The starting design was a 120-residue nanobody modeled against molybdopterin converting factor subunit 1 from Rhodobacterales.

Target sequence: MQVYYFSWVREKVGTGQEEIQTNSNTVKDLIDELSSKGENYTLAFSNLEHIKVAVDQVFVSDFNHPIKNAKEIAFFPPVTGG

Starting nanobody: QVKLQQSGGGLVQPGGSLRLSCAASESTFSMGLTGWYRQAPGNQRELVATILGETIIDYADSVKGRFTISRDNAKNTVYLQMNNLEPGDTAVYYCNLEVKYRDGGTGDYWGQGTQVTVSS

Predicted starting complex, target first:
């Protein structure tokens, strides 16, 4: 599974892309797994209100969304309101 | 390595329209998260609109309903259609292109900026 990080998520994580082998079944489970990889990841995912997710280029608002068959997942920030 | 060429700015009266373009110099990548930022004199740069893929689009509240972001993946070009422009939209507009390379790398590129001036 390819994981992409964009914008400030990329900057905090320290890379824009990585290959992840995972047994996680949902977006939430994957976020928990990634958050445990190191302090940079913990900080990047510390407030999920500031994280948007796309699974196979489809926006996902429910983090219980399944990922078992996903080929790519992207994490990126919302545009904050004015 | 990758250059972004912006075009389409200028001077317009309130209520007018402009279309900004941002074209990448090469096509050896696919476009990731792309967007438009703006910076007015004395202000910090602010994010205005983003697009990921073809359908994942987000806007700042101040431009929602007036601005439309789009992209043409075949041309590696991102557009910002700006309608019903207001003096508060006056700024230098910058495009940002985050790209995904076939070999798994990524890149982050910025256009040179284009002035948009909305004045009576």
């Amino acid at each position: 599974m390819q994981v992409y990080y964009f914008s400030w998520v990329r900057e905090k994580v320290g890379t824009g892309q990585e290959e992840i082998q995972t047994n996680s079944n949902t977006v939430k489970d994957l976020i928990d797994e990634l958050s445990s990889k190191g302090e940079n990841y913990t900080l990047a995912f510390s407030n999920l209100e500031h994280i948007k997710v796309a699974v196979d280029q489809v926006f996902v608002s429910d983090f219980n969304h399944p990922i078992k068959n996903a080929k790519e997942i992207a994490f990126f920030p919302p545009v904050t309101g004015g | 390595q990758v250059k972004l060429q912006q075009s389409g700015g200028g001077l317009v009266q309130p209520g007018g329209s402009l279309r900004l373009s941002c074209a990448a110099s090469e096509s050896t990548f696919s476009m990731g998260l792309t967007g438009w930022y703006r910076q007015a004199p004395g202000n910090q740069r602010e994010l205005v609109a983003t697009i990921l893929g073809e359908t994942i689009i987000d806007y700042a509240d101040s431009v929602k309903g007036r601005f439309t972001i789009s992209r043409d993946n075949a041309k590696n070009t991102v557009y910002l259609q700006m309608n019903n422009l207001e003096p508060g939209d006056t700024a230098v507009y910058y495009c940002n292109l985050e790209v995904k390379y076939r070999d798994g790398g990524t890149g982050d590129y910025w256009g040179q900026g284009t002035q948009v001036t909305v004045s009576s």

Numbering runs sequentially along each chain, not by an antibody scheme. All structures and binding outcomes here were computed, and none was measured.

The nanobody sat across the target's strands. Its L33 (CDR1) and L52 (CDR2) covered target F6 and F76, while I56 lay against target V58, F59 and F76. Binder L47, T50 and D58 surrounded target V79, with D58 also hydrogen bonding to that backbone and pairing with target K52. In CDR3, E98 and D108 formed salt bridges with target R10, and K100 reached across target Y4 and F6 to E72.

## Design 1: I56N+E98V+G104N

In the I56N+E98V+G104N variant, predicted recognition of the target was far poorer. No reliable pose emerged, so only the old contacts offer clues. Asparagine made position 56 polar beside a hydrophobic patch, and valine could not reproduce E98's salt bridge to target R10 or hydrogen bond to the target S7 backbone.

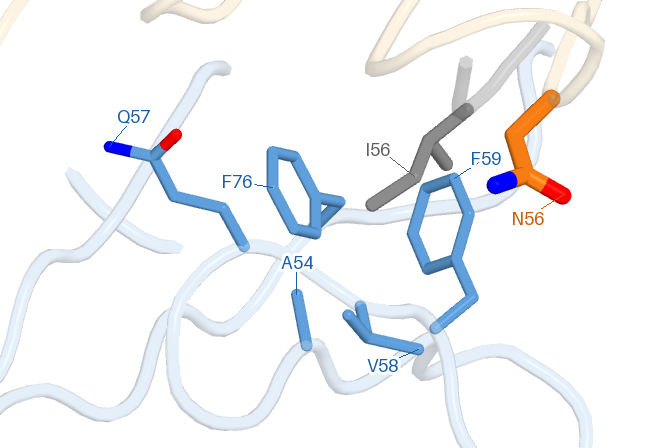
I56N near target V58, F59 and F76, with the old side chain gray, the new one orange and target residues blue. Throughout, dashed lines are the polar contacts of just the one model drawn; the text goes by what most predictions agree on, which may be fewer bonds.

## Design 2: L52W+D58L+G104A

Against the target, L52W+D58L+G104A was predicted to perform far worse than the running best. The model could not place it convincingly. Tryptophan may have been too bulky for L52's spot on target F6 and F76, and leucine lacked the carboxylate that D58 had offered target K52.

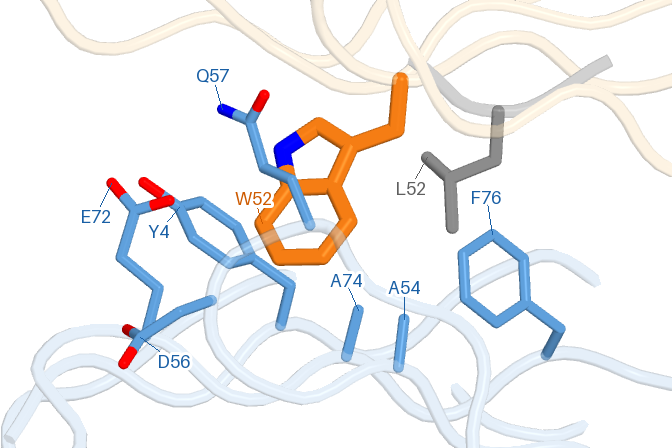
L52W with target Y4, A54, A74 and F76.

## Design 3: G53I+E98D+D108E

The G53I+E98D+D108E variant was predicted to bind about as tightly as the running best. Both CDR3 acids changed length but still paired with target R10, and I53 in CDR2 now rested on target Q57. However, the longer E108 approached the like-charged target E11, and binder K100 lost its salt bridge. Gains and losses may have canceled.

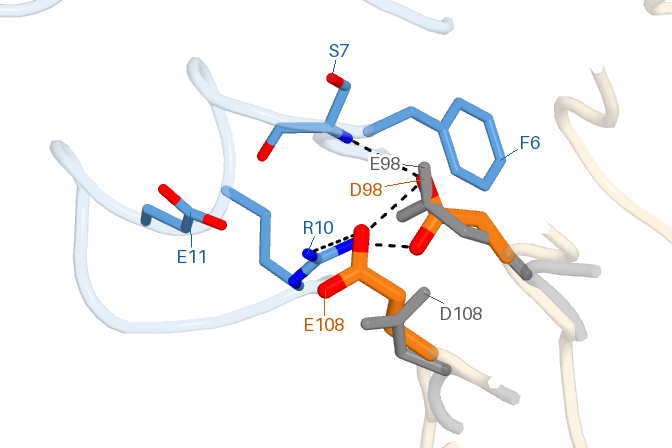
E98D and D108E beside target F6, S7, R10 and E11.

## Design 4: L52S+G53S+Y59F

When L52S+G53S+Y59F was modeled, the complex was greatly destabilized. There was no dependable pose to inspect. Binder G53 and Y59 had only grazed the target, so I suspect L52S: a small, polar serine is a poor cover for the rings of target F6 and F76.

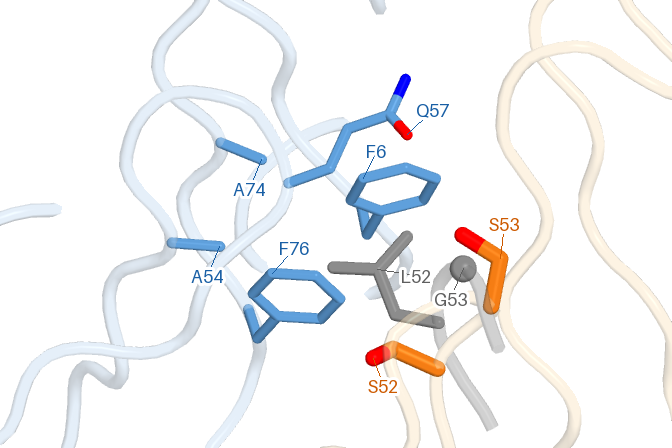
L52S and G53S near target F6, Q57 and F76.

## Design 5: L33F+I56P+Y59F

For L33F+I56P+Y59F, we'd expect binding on par with the running best's. F33 kept leucine's contacts with target F6 and F76, but P56 held no steady contact, and binder L52 slipped off target F76. Possibly in compensation, binder M31 reached target Y4 and Q57, and binder T55 hydrogen bonded to the Q57 backbone.

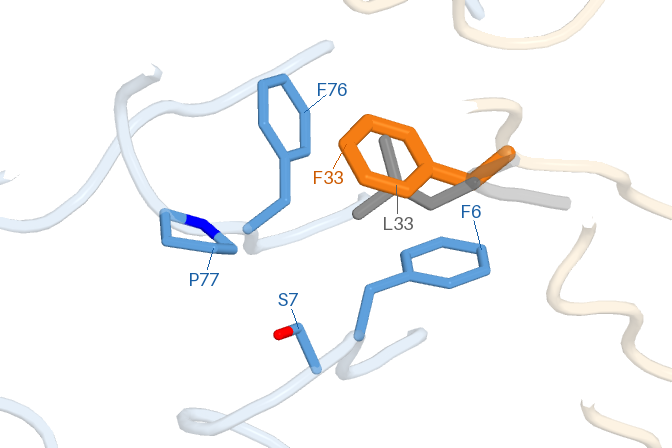
L33F beside target F6 and F76.

## Design 6: L33A+D58V+Y59L

According to the prediction, L33A+D58V+Y59L bound far worse than the running best. Its placement was too uncertain to read contacts from. Alanine removed most of the side chain that had met target F6 and F76, while valine could supply neither of D58's polar interactions.

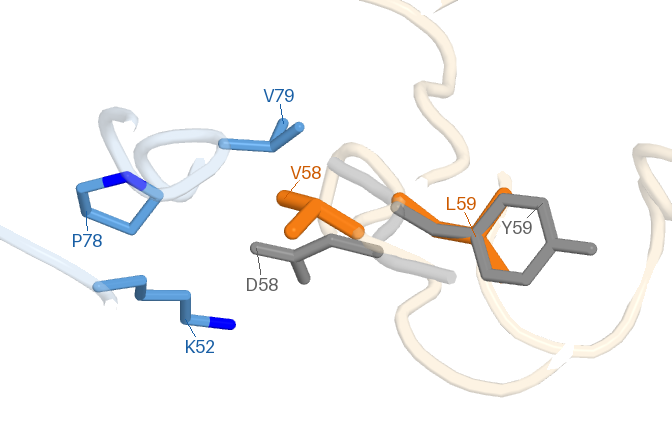
D58V and Y59L, laid onto the earlier design's pose, near target K52, P78 and V79.

## Design 7: G53E+D58N+Y59R

In the G53E+D58N+Y59R variant, modeled recognition was much poorer. Again, no trustworthy pose formed. Asparagine is shaped like aspartate but cannot make a salt bridge with target K52, which may have mattered. The new CDR2 charges at 53 and 59 could also have contributed.

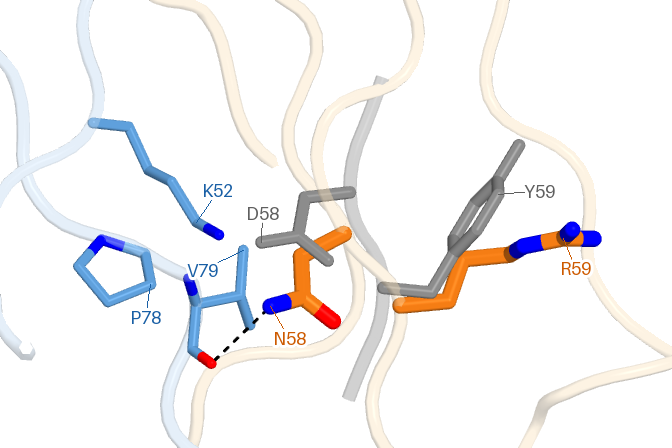
D58N and Y59R near target K52, P78 and V79.

## Design 8: F29S+G53R+K100M

Against the target, F29S+G53R+K100M performed better in the model and became the running best. R53 lay along target Q57 and took over the salt bridge to target E72 from binder K100. M100 kept the contacts with target Y4 and F6 and added G16, plausibly because an uncharged, flexible chain suits that aromatic surface.

Binder M31 also settled on target Y4 and F6, and E98 gained a hydrogen bond to target S7, although L33 left target F76. Position 29 had no steady contact before or after. The substitutions arrived together, so none can take sole credit.

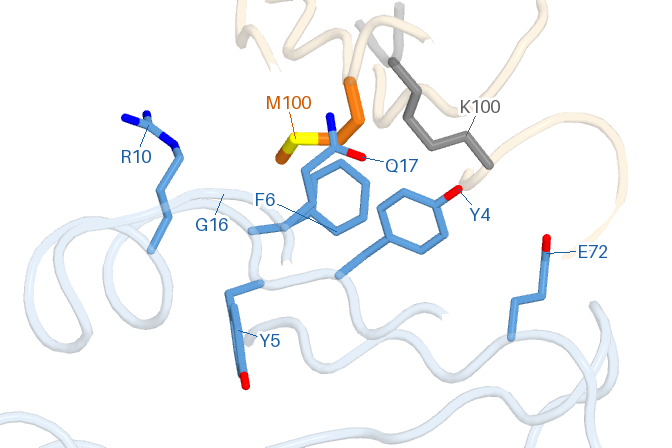
K100M among target Y4, F6, G16 and E72.

## Design 9: L52A+D58G+Y59E

The L52A+D58G+Y59E variant was predicted to bind far less tightly than the running best. A52 no longer reached target F6 or F76, and G58 gave up the hydrogen bond and most of the contact with target V79. Binder L33 regained target F76, but that apparently could not offset two truncated CDR2 side chains.

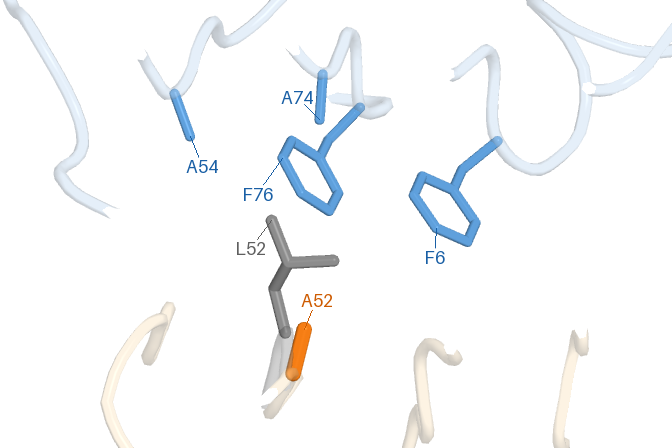
L52A facing target F6, A54, A74 and F76.

## Design 10: D58Y+Y59W+E98D

When D58Y+Y59W+E98D was modeled, the complex was strongly destabilized. The pose shifted: Y58 leaned on target K52, F59 and F76, while binder L47, T50 and position 58 all let go of target V79. D98 kept target R10 but held target S7 only by its backbone. The new aromatic contacts seem to have been a poor trade for the grip around V79.

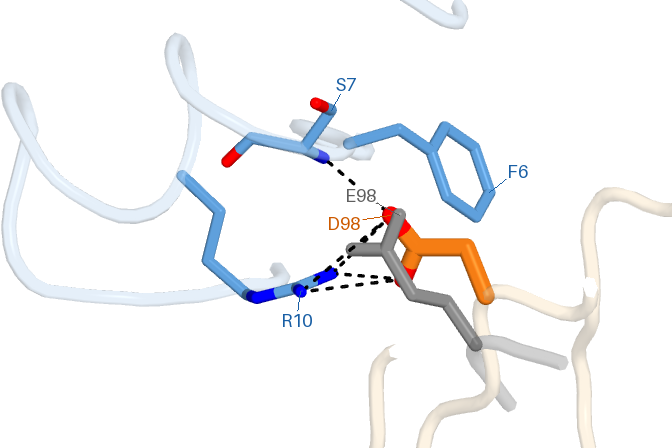
E98D beside target F6, S7 and R10.

## Design 11: R53G+I56T+D58K

For R53G+I56T+D58K, we'd expect much weaker binding than the running best's. Reverting to G53 removed the salt bridge to target E72, and T56 lost target V58 and F76. K58 dropped the hydrogen bond to target V79 and put a positive charge in the neighborhood of target K52. New CDR2 hydrogen bonds to the target Q57 backbone did not make up for this.

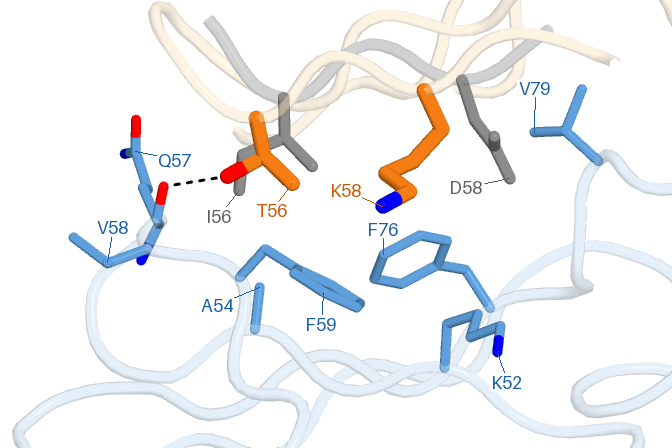
I56T and D58K near target K52, Q57, F59 and V79.

## Design 12: T50I+E98D+Y101N

According to the prediction, T50I+E98D+Y101N bound far worse than the running best. I50 added target F76, but binder D58 lost its hydrogen bond to target V79, perhaps through crowding. In CDR3, D98 fell away from target F6, and both N101 and G105 lacked the earlier backbone hydrogen bonds to target Q17. Since design 3 had tolerated E98D, that substitution alone is a doubtful culprit.

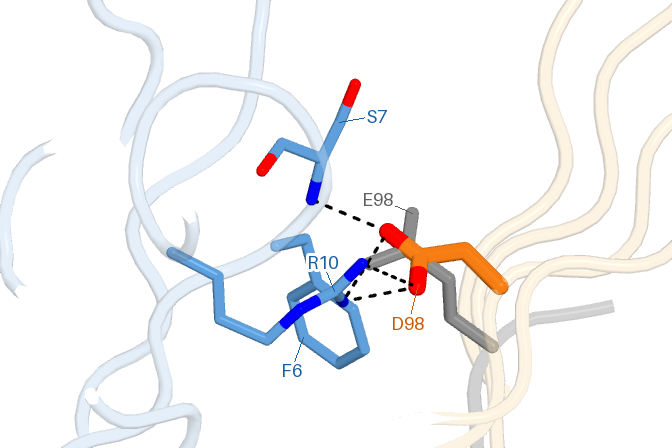
E98D with target F6, S7 and R10.

## Design 13: M31F+D58W+M100F

In the M31F+D58W+M100F variant, computed recognition was far poorer. The model found no convincing arrangement. Rigid rings may not have fitted where the two flexible methionines had shared target Y4 and F6, but D58W also removed the side chain that had hydrogen bonded to target V79.

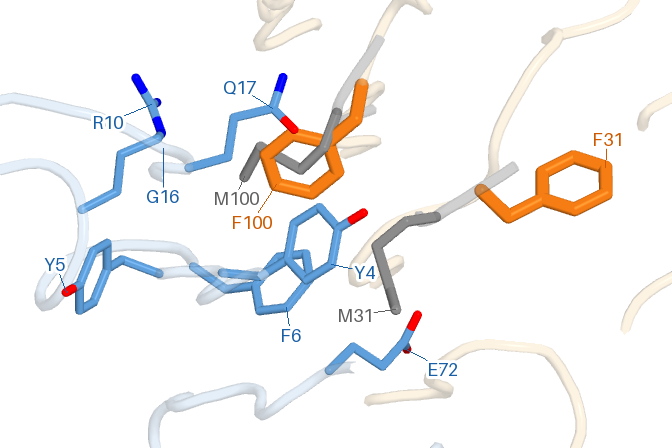
M100F and M31F near target Y4, F6 and G16.

## Design 14: T55S+M100L+Y101W

Against the target, T55S+M100L+Y101W was predicted to perform on par with the running best. L100 reproduced methionine's contacts, suggesting that another aliphatic chain could serve there. W101 kept the backbone hydrogen bond to target Q17, and position 55 stayed peripheral. Binder G105 lost its hydrogen bond and D108 its salt bridge, with no clear net cost.

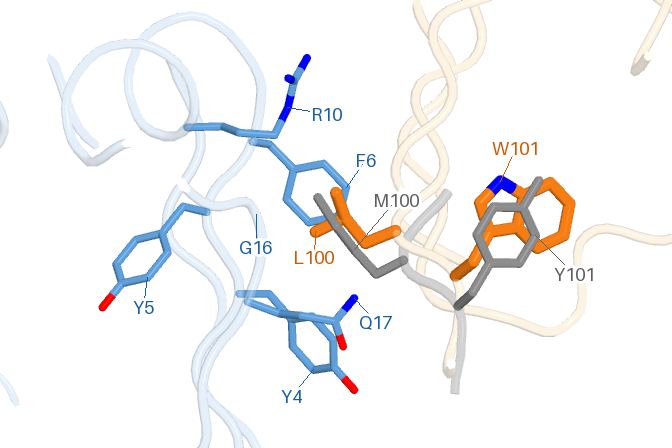
M100L and Y101W beside target Y4, F6, G16 and Q17.

## Design 15: L52V+Y101L+G105A

The L52V+Y101L+G105A variant was predicted to bind much less tightly than the running best. V52 still touched target F6 and F76, but L101 and A105 both lost their backbone hydrogen bonds to target Q17. Side chains can influence such bonds by shaping the loop, so an altered CDR3 conformation is a plausible explanation.

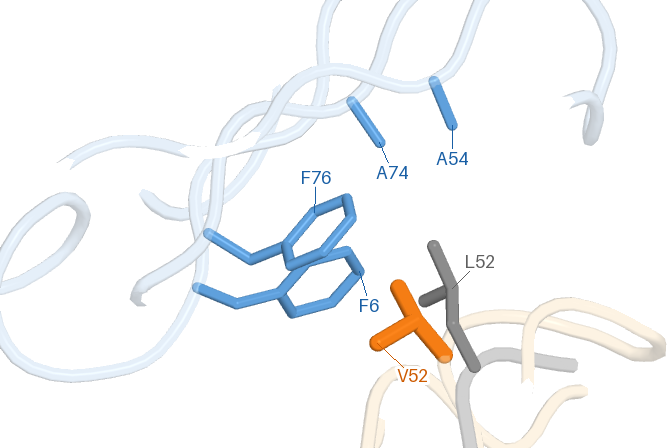
L52V facing target F6 and F76.

## Design 16: G32T+E54N+Y101W

When G32T+E54N+Y101W was modeled, the complex was stabilized, making this the running best. T32 in CDR1 only brushed target F6, N54 in CDR2 had no steady contact, and W101 kept tyrosine's backbone bond to target Q17. Binder T106 newly met target R10, but the contacts do little to explain the gain.

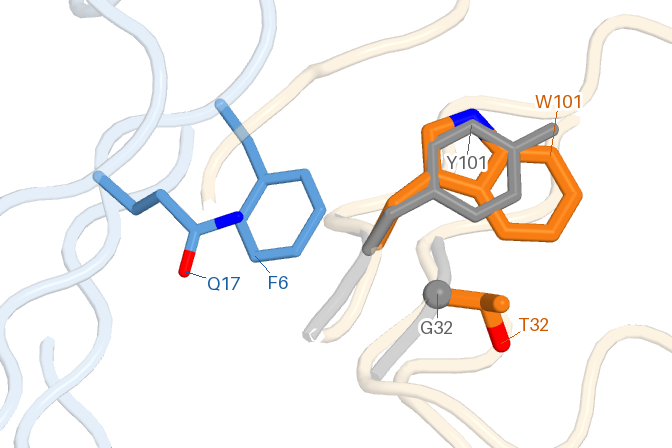
Y101W and G32T near target Q17 and F6.

## Design 17: Y59W+G104T+D108E

For Y59W+G104T+D108E, we'd expect weaker binding than the running best's. Positions 59 and 104 made little contact before or after. E108 kept the salt bridge with target R10 but approached target E11. Repulsion may have contributed, although design 3 had the same proximity without a net loss.

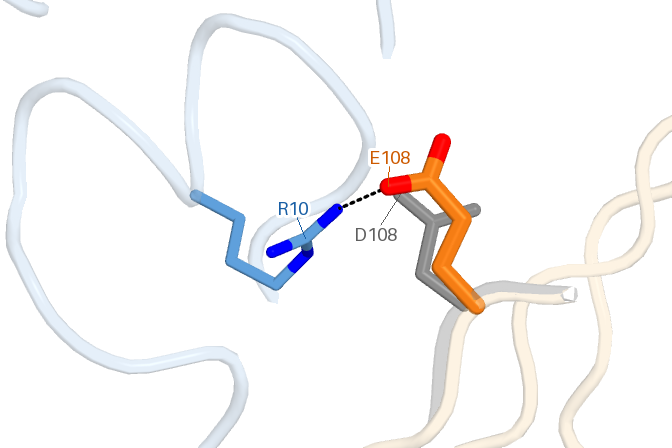
D108E beside target R10.

## What the predictions favor

The overall best was design 16, carrying F29S+G32T+G53R+E54N+K100M+Y101W. It had a confidently modeled interface and was predicted to bind far better than the start.

Final nanobody: QVKLQQSGGGLVQPGGSLRLSCAASESTSSMTLTGWYRQAPGNQRELVATILRNTIIDYADSVKGRFTISRDNAKNTVYLQMNNLEPGDTAVYYCNLEVMWRDGGTGDYWGQGTQVTVSS

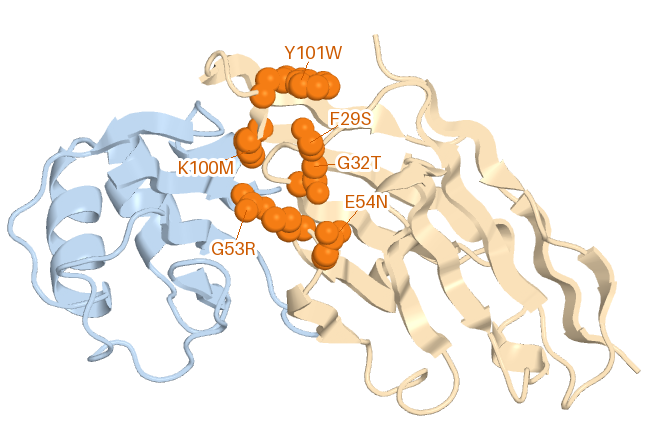
The final complex, with the target pale blue, the binder pale orange and side chains that differ from the start as orange spheres.

The predictions favor hydrophobic cover over target Y4, F6 and F76, supplied by binder M31, L33, L52 and methionine or leucine at 100. Binder I56 covered target V58 and F59 but appeared more negotiable. Around that center, they favor complementary charges: binder R53 for target E72, E98 and D108 for target R10, and D58 for target K52. D58 also held the target V79 backbone, with binder L47 and T50 packed alongside. In CDR3, an aromatic residue at 101 and glycine at 105 accompanied the backbone bonds to target Q17.

Above all, the predictions argue against replacing binder D58 or L52, since every design that did so fared far worse. They also caution against loosening CDR3 from target Q17 or extending an acid toward target E11. No substitution was tested alone, so these preferences remain inferences from combinations.